# Minibinder mutations against an endonuclease domain-containing protein from Tsukamurella ocularis

Target sequence: MRAVLAEADGGAESPPETHVRLLLHRAGLTTFATQIVIDGGRYRLDLGAQACKVAVEYDGRDHADPAQQSLDATRRNTLRHEYGWEVIVVTAKILAEGSDELLRQVRSALDGRAAAAA

Starting binder sequence: MPRSKVENALSYFEQVMFLSEELDAARRARPRPSGRPTKEERDILAAKAWIRSQLRKAIAKLSPRERREFRRAAARLRAARQ

Here is the predicted structure of the unmutated complex.
């Protein structure tokens, strides 16, 4: 069982992602689903509210690799500009400081998307 | 405004309490009252372990006075959640 879960690691939820999901759900933001697949699997989102196209991604603090940083920036830019997603990035610091700042950013994004759709 | 070292440790402590509550809720929601932990329970346990590791590191940075302050504040937070 453990080996099978490890082999599916591309879709596996990490501990910080579980934490973020639970914070959003406790706040009543239950429309966020894990493992959103975009463009036939070309892109994957950790957490996303599909109807509003709002995503929440955890970014670990130890990403010091410039090449990985460039790839992440390019991916997020593509998601924003070509696929219309708003991507909110959560750091370990934001997660440790509790839900208030995260929830404020997520609610602001959802409100802005709802107003535009109306 | 930057958080003090004590405030930072308390933030991690609050998240540990939050995840403990989520774990308790997940345990009560088991489809079978007895048996192995569900995937959700295992995921919550992993998240709790990760946050506890961060809390331990934050506590290690505290002076003896700050640790006393932390302990008093943590006890107050725990009592308020009961």
């Amino acid at each position: 069982m453990r080996a099978v879960l490890a082999e599916a690691d591309g879709g596996a939820e990490s501990p910080p992602e579980t934490h973020v999901r639970l914070l959003l759900h406790r706040a009543g933001l239950t429309t966020f689903a894990t493992q959103i697949v975009i463009d036939g699997g070309r892109y994957r989102l950790d957490l996303g509210a599909q109807a509003c196209k709002v995503a929440v991604e955890y970014d670990g603090r130890d990403h010091a690799d410039p090449a990985q940083q460039s790839l992440d920036a390019t991916r997020r830019n593509t998601l924003r500009h070509e696929y219309g997603w708003e991507v909110i990035v959560v750091t370990a610091k934001i997660l440790a400081e509790g839900s208030d700042e995260l929830l404020r950013q997520v609610r602001s994004a959802l409100d802005g998307r709802a107003a535009a759709a109306a | 405004m930057p958080r003090s070292k004590v405030e930072n440790a308390l933030s991690y402590f609050e998240q540990v309490m939050f995840l403990s509550e989520e774990l308790d809720a997940a345990r009560r929601a088991r489809p079978r009252p007895s048996g192995r932990p569900t995937k959700e329970e295992r995921d919550i346990l992993a998240a709790k372990a990760w946050i506890r590791s961060q809390l331990r590191k934050a506590i290690a940075k505290l002076s003896p006075r700050e640790r006393r302050e932390f302990r008093r504040a943590a006890a107050r937070l725990r009592a308020a959640r009961q």

The structures here are computed rather than measured, and the effect of each mutation is inferred from those predictions.

## Q15->L/E22->Q

This variant ranks far worse than the starting design, which remains the running best. Both positions lie on the binder's first helix, where Q15 hydrogen-bonds to and rests against target H19, and E22 touches target L22 and forms a salt bridge with R26. Leucine cannot make that hydrogen bond, and glutamine lacks the charge. The variant has no reliable docked pose, so its contacts are unknown, and neither mutation can be blamed alone.

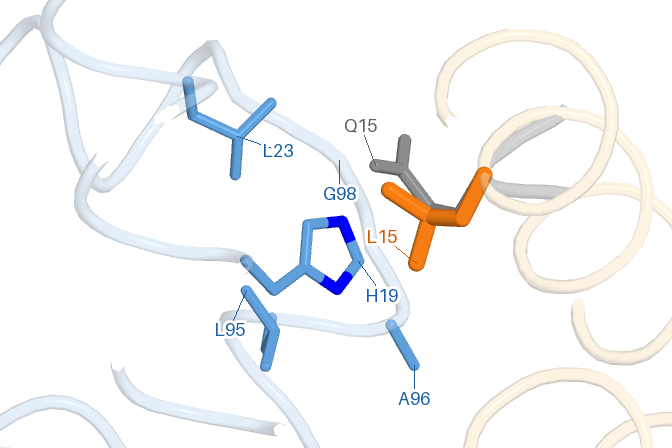
Q15->L laid onto the earlier design's pose near target H19, L23, L95, A96 and G98, with the old side chain gray, the new one orange and target residues blue. Each close-up shows one of several predicted models, with close polar atoms joined by dashes; some don't hold up in repeat predictions, and the text doesn't count them.

## E22->Q/E40->W

The modelled interaction gets much weaker with this pair. Binder Q22 only grazes target L22, and neither it nor the neighboring E21 forms a salt bridge with target R26. On the binder's second helix, W40 lies against target R21 and L22, replacing the salt bridge from E40 to R21. Binder Q15 gains a hydrogen bond to the target L95 backbone, but the new contacts seem a poor trade for the lost charge pairs.

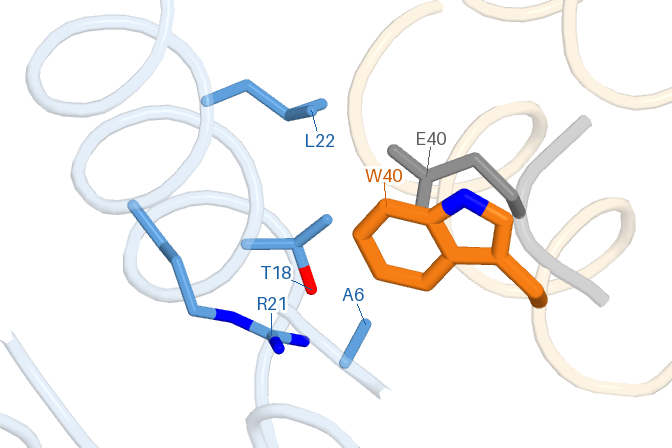
E40->W with target A6, T18, R21 and L22.

## E21->I/A46->S

This variant ranks about level with the running best and is not kept. Binder I21 gives up the salt bridge to target R26, while S46, on the second helix, skims target P15 just as alanine does. Elsewhere, binder N8 meets target A96, and S11 hydrogen-bonds to the backbone of A96 and G98. The E21 salt bridge may be dispensable while E22 still pairs with R26, or these gains may offset its loss.

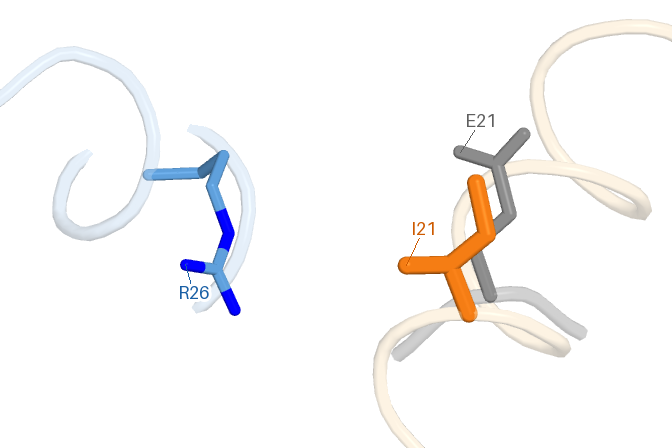
E21->I with target R26.

## P33->R/L45->R

Predicted binding is essentially unchanged, and the running best stays. Binder position 33 is in a loop and position 45 is on the second helix. Neither makes lasting contact with the target before or after mutation, which probably explains why the added positive charges are tolerated.

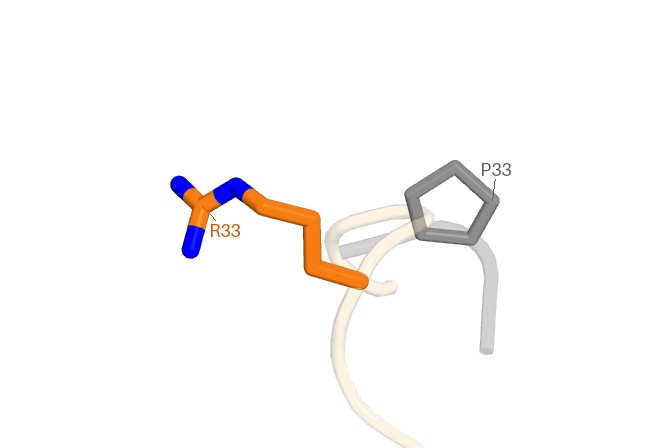
P33->R, with the old binder laid onto the new pose and no target residue close enough to draw.

## S53->G

The ranking hardly moves, so this mutation is also left behind. Binder position 53, on the second helix, has no persistent target contact as serine or glycine. Glycine generally destabilizes helices, but no such cost is apparent in this prediction.

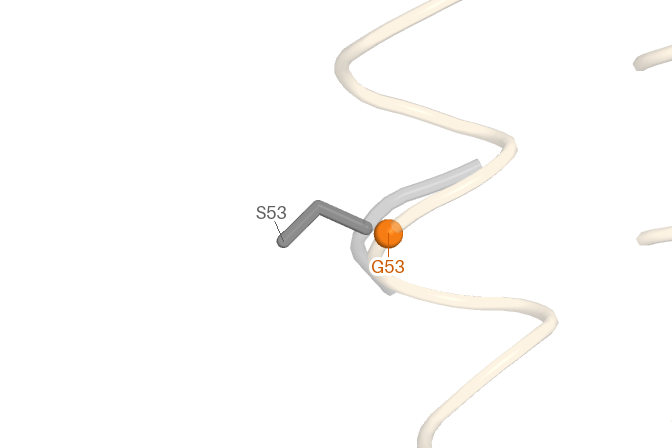
S53->G, with no target residue close enough to draw.

## F18->A

This variant is predicted to bind far more weakly. Binder F18, on the first helix, spreads its ring across H19, L22, L23 and R26 of a target helix, whereas alanine only brushes R26. The binder also loses the E40 salt bridge and the packing of E22 on target L22 and A47 on target P15. Binder N8, S11 and Y12 gain contacts around target A92 and A96, to little apparent benefit. The ring probably both covers a nonpolar patch and seats the rest of the interface.

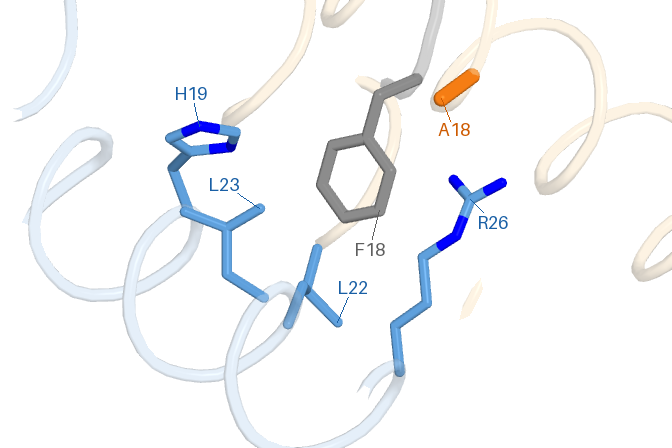
F18->A with target H19, L22, L23 and R26.

## E40->I

Isoleucine here ranks worse than the running best. The salt bridge to target R21 disappears, I40 finds no stable contact in its place, and binder E22 slips off target L22. Binder S11 gains hydrogen bonds to the backbone of target L95, A96 and G98, yet the design still falls behind. A branched, nonpolar side chain seems ill suited to a position facing an arginine.

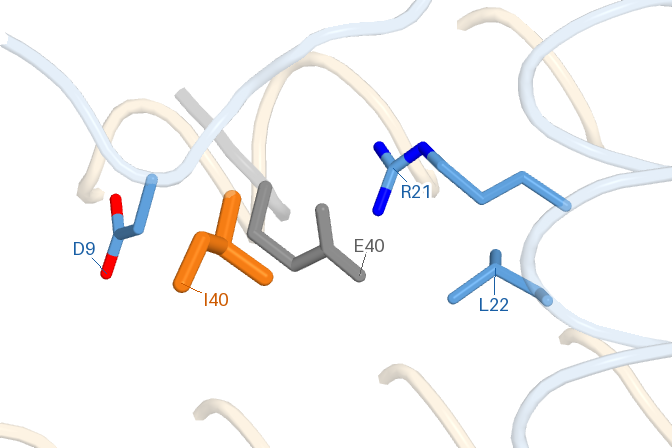
E40->I with target D9, R21 and L22.

## E22->L

The modelled interaction gets weaker. The binder's new leucine still packs against target L22 but cannot pair with R26. The E40 salt bridge and the contact of binder A47 with target P15 also go, while binder N8, S11 and Q15 gain contacts along target L95 to G98. Since local packing survives, the missing negative charge is the likelier cause.

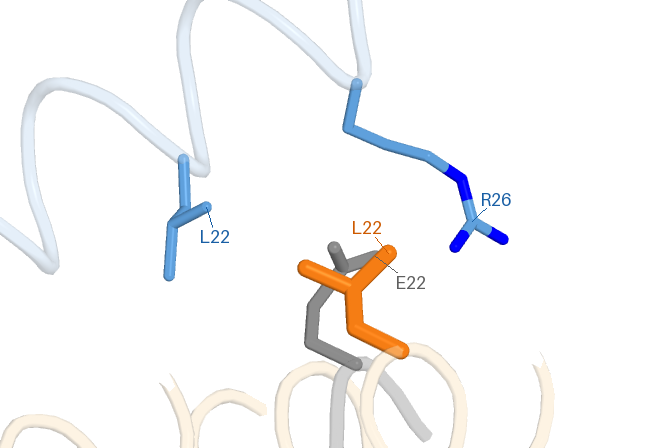
Binder E22->L with target L22 and R26.

## E22->K

Reversing the charge also ranks worse. Binder K22 makes only glancing contact with target L22 and puts a positive charge where glutamate pairs with R26. Binder E21 loses its salt bridge to that arginine too. Taken with the leucine result, this suggests that position 22 needs an acid.

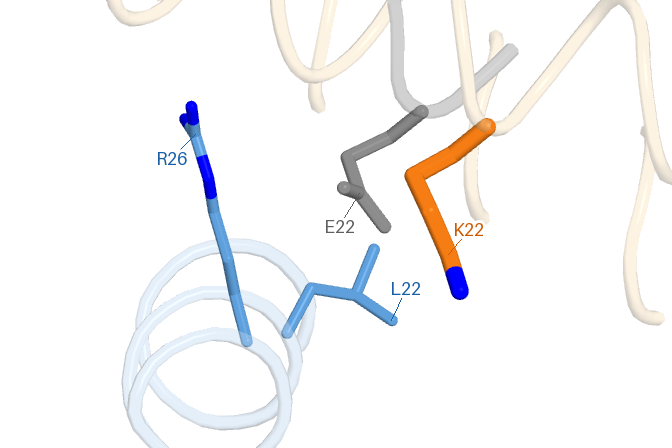
E22->K with target L22 and R26.

## R3->K/E40->D

These mutations leave the ranking about where it is and are not carried forward. In the binder's N-terminal loop, K3 keeps arginine's hydrogen bond to the backbone of target E97 and adds packing against that residue. The shorter D40 loses the salt bridge to target R21, and binder E22 comes off target L22. That bridge is therefore not strictly required. Aspartate may preserve a useful negative charge that isoleucine lacks, or K3 may compensate; this variant cannot separate the two.

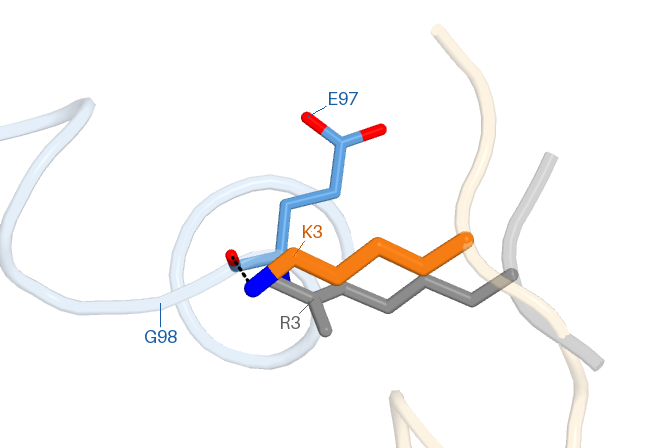
R3->K with target E97 and G98.

## N8->V

This variant ranks better and becomes the running best. Binder N8, early in the first helix, has no consistent target contact, while valine lightly touches target A96. Binder S11 now hydrogen-bonds to the backbone of target A96 and G98, and Y12 to that of A92, although E22 loses its packing on target L22 and A47 on target P15.

A small nonpolar side chain plausibly suits the methyl group of A96. However, the touch is light, and similar hydrogen bonds appear in variants that do not improve, so the contacts explain the gain only in part.

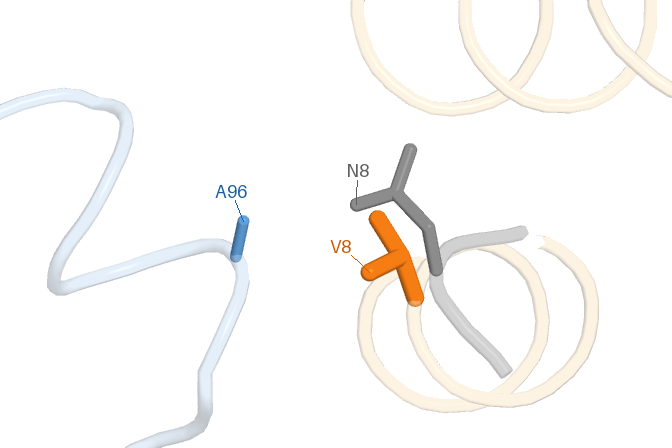
N8->V with target A96.

## E21->D/E22->L

Against the new running best, which carries V8, this pair is predicted to bind more weakly. Both glutamates lose their salt bridges to target R26. The shorter D21 makes no lasting contact, and the binder's leucine packs on target L22. This agrees with E22->L alone and does not establish any separate cost for aspartate.

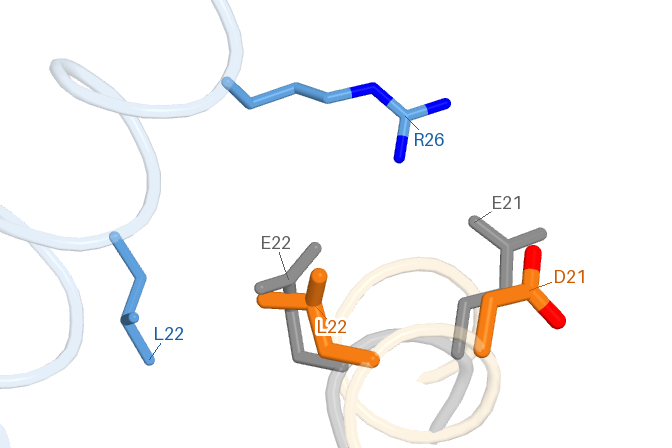
Binder E21->D/E22->L with target L22 and R26.

## A47->D

This mutation ranks far worse. In the running best, binder A47 on the second helix sits against target T18 and H19. The variant cannot be placed on the target with confidence, so there are no new contacts to read. Most likely the close fit leaves no room for a larger, charged group, which would also have to shed water.

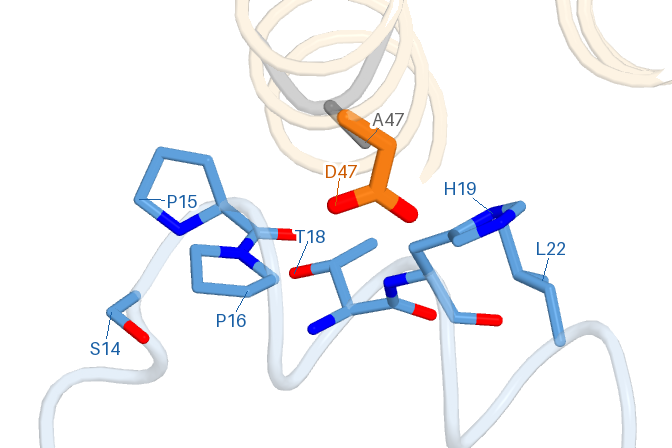
A47->D laid onto the earlier design's pose near target S14, P15, P16, T18, H19 and L22.

## F18->Y

Adding a hydroxyl to the ring weakens the modelled interaction. Binder Y18 packs on target R26 and hydrogen-bonds to it through its own backbone, but loses phenylalanine's contacts with target H19, L22 and L23. The polar tip probably keeps the ring from settling into that largely nonpolar patch. With alanine also ranking worse, both size and nonpolar character seem to matter.

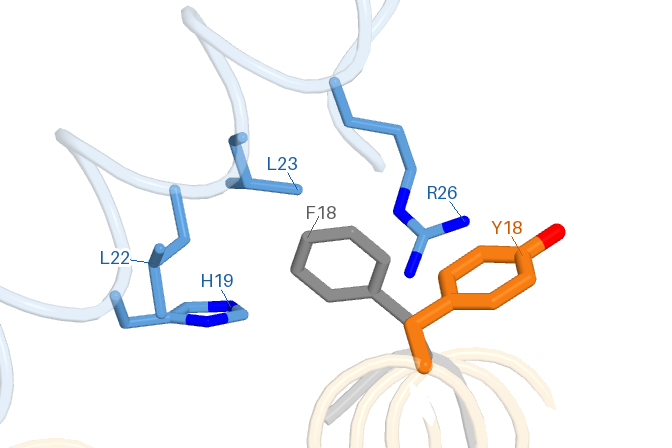
F18->Y with target H19, L22, L23 and R26.

## Y12->F/I51->M

This variant is predicted to bind more tightly and takes over as the running best. On the first helix, binder F12 gives up tyrosine's hydrogen bond to the target A92 backbone and packs against L95 as well as A96. On the second, M51 rests on target H19, as isoleucine does. Binder E22 regains its packing on target L22, and A47 on target P15.

A plain aromatic ring may suit the nonpolar L95 and A96, and flexible methionine may fit more easily against the histidine. Neither mutation is tested alone, so the credit belongs to the pair.

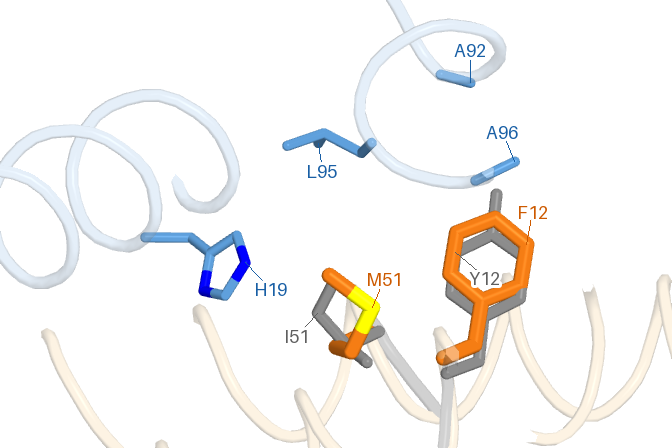
Y12->F/I51->M with target H19, A92, L95 and A96.

## Q15->Y

Tyrosine ranks about the same as the running best and is not adopted. Binder Q15 packs on target H19 and hydrogen-bonds to both H19 and the L95 backbone. Y15 loses the bond to H19 but keeps the rest, extends its packing to target L23, L95, G98 and S99, and bonds to the S99 backbone. Binder I44 also reaches target L22.

Against that, binder S11 loses its hydrogen bonds to target L95 and G98, F12 leaves L95, and binder R81 approaches the similarly charged target R26. The gains and losses appear to cancel.

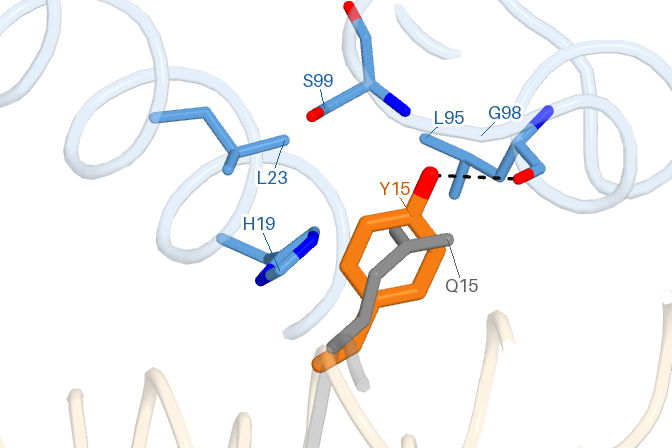
Q15->Y with target H19, L23, L95, G98 and S99.

## The final design

The best design overall carries N8->V/Y12->F/I51->M. It ranks better than the start, and its interface is predicted with confidence.

Final binder sequence: MPRSKVEVALSFFEQVMFLSEELDAARRARPRPSGRPTKEERDILAAKAWMRSQLRKAIAKLSPRERREFRRAAARLRAARQ

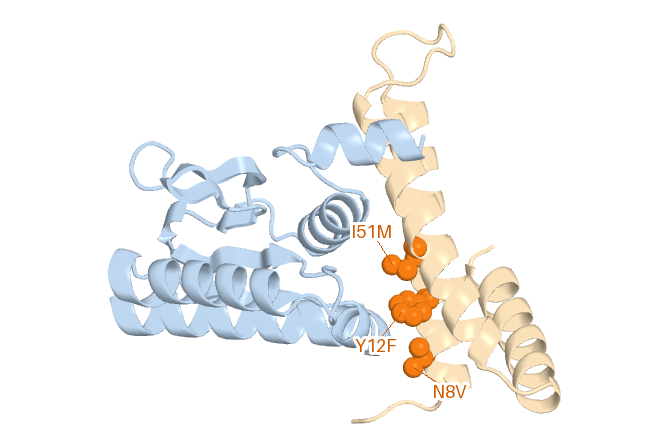
The whole final complex, with the target pale blue, the binder pale orange and the side chains that differ from the start as orange spheres.

## What this target wants from a binder

The predictions favor nonpolar packing bordered by acids. On the binder's first helix, phenylalanine at 18 covers target H19, L22, L23 and R26, and glutamate at 22 pairs with R26. Glutamate at 21 appears less critical. Valine at 8 and phenylalanine at 12 suit the patch around target L95 and A96, though F12 is supported only together with M51. Nearby, binder R3 and S11 hydrogen-bond to the target backbone. Position 15 accepts glutamine or tyrosine, both able to pack and hydrogen-bond.

On the second helix, the models favor a small alanine at 47, methionine at 51 against target H19, and an acid at 40 near target R21. Binder W50 lies against target P15, P16, Y58 and L95, and L19 on the first helix touches target H19. Neither is mutated, so their importance is untested, as is the cost of binder D43 lying near the similarly charged target E13.

The predictions argue against shrinking F18 or giving it a polar tip, removing or reversing the charge at 22, putting a bulky nonpolar residue at 40, and placing aspartate at 47. Extra contacts alone are no guarantee of tighter predicted binding, especially when they displace existing ones.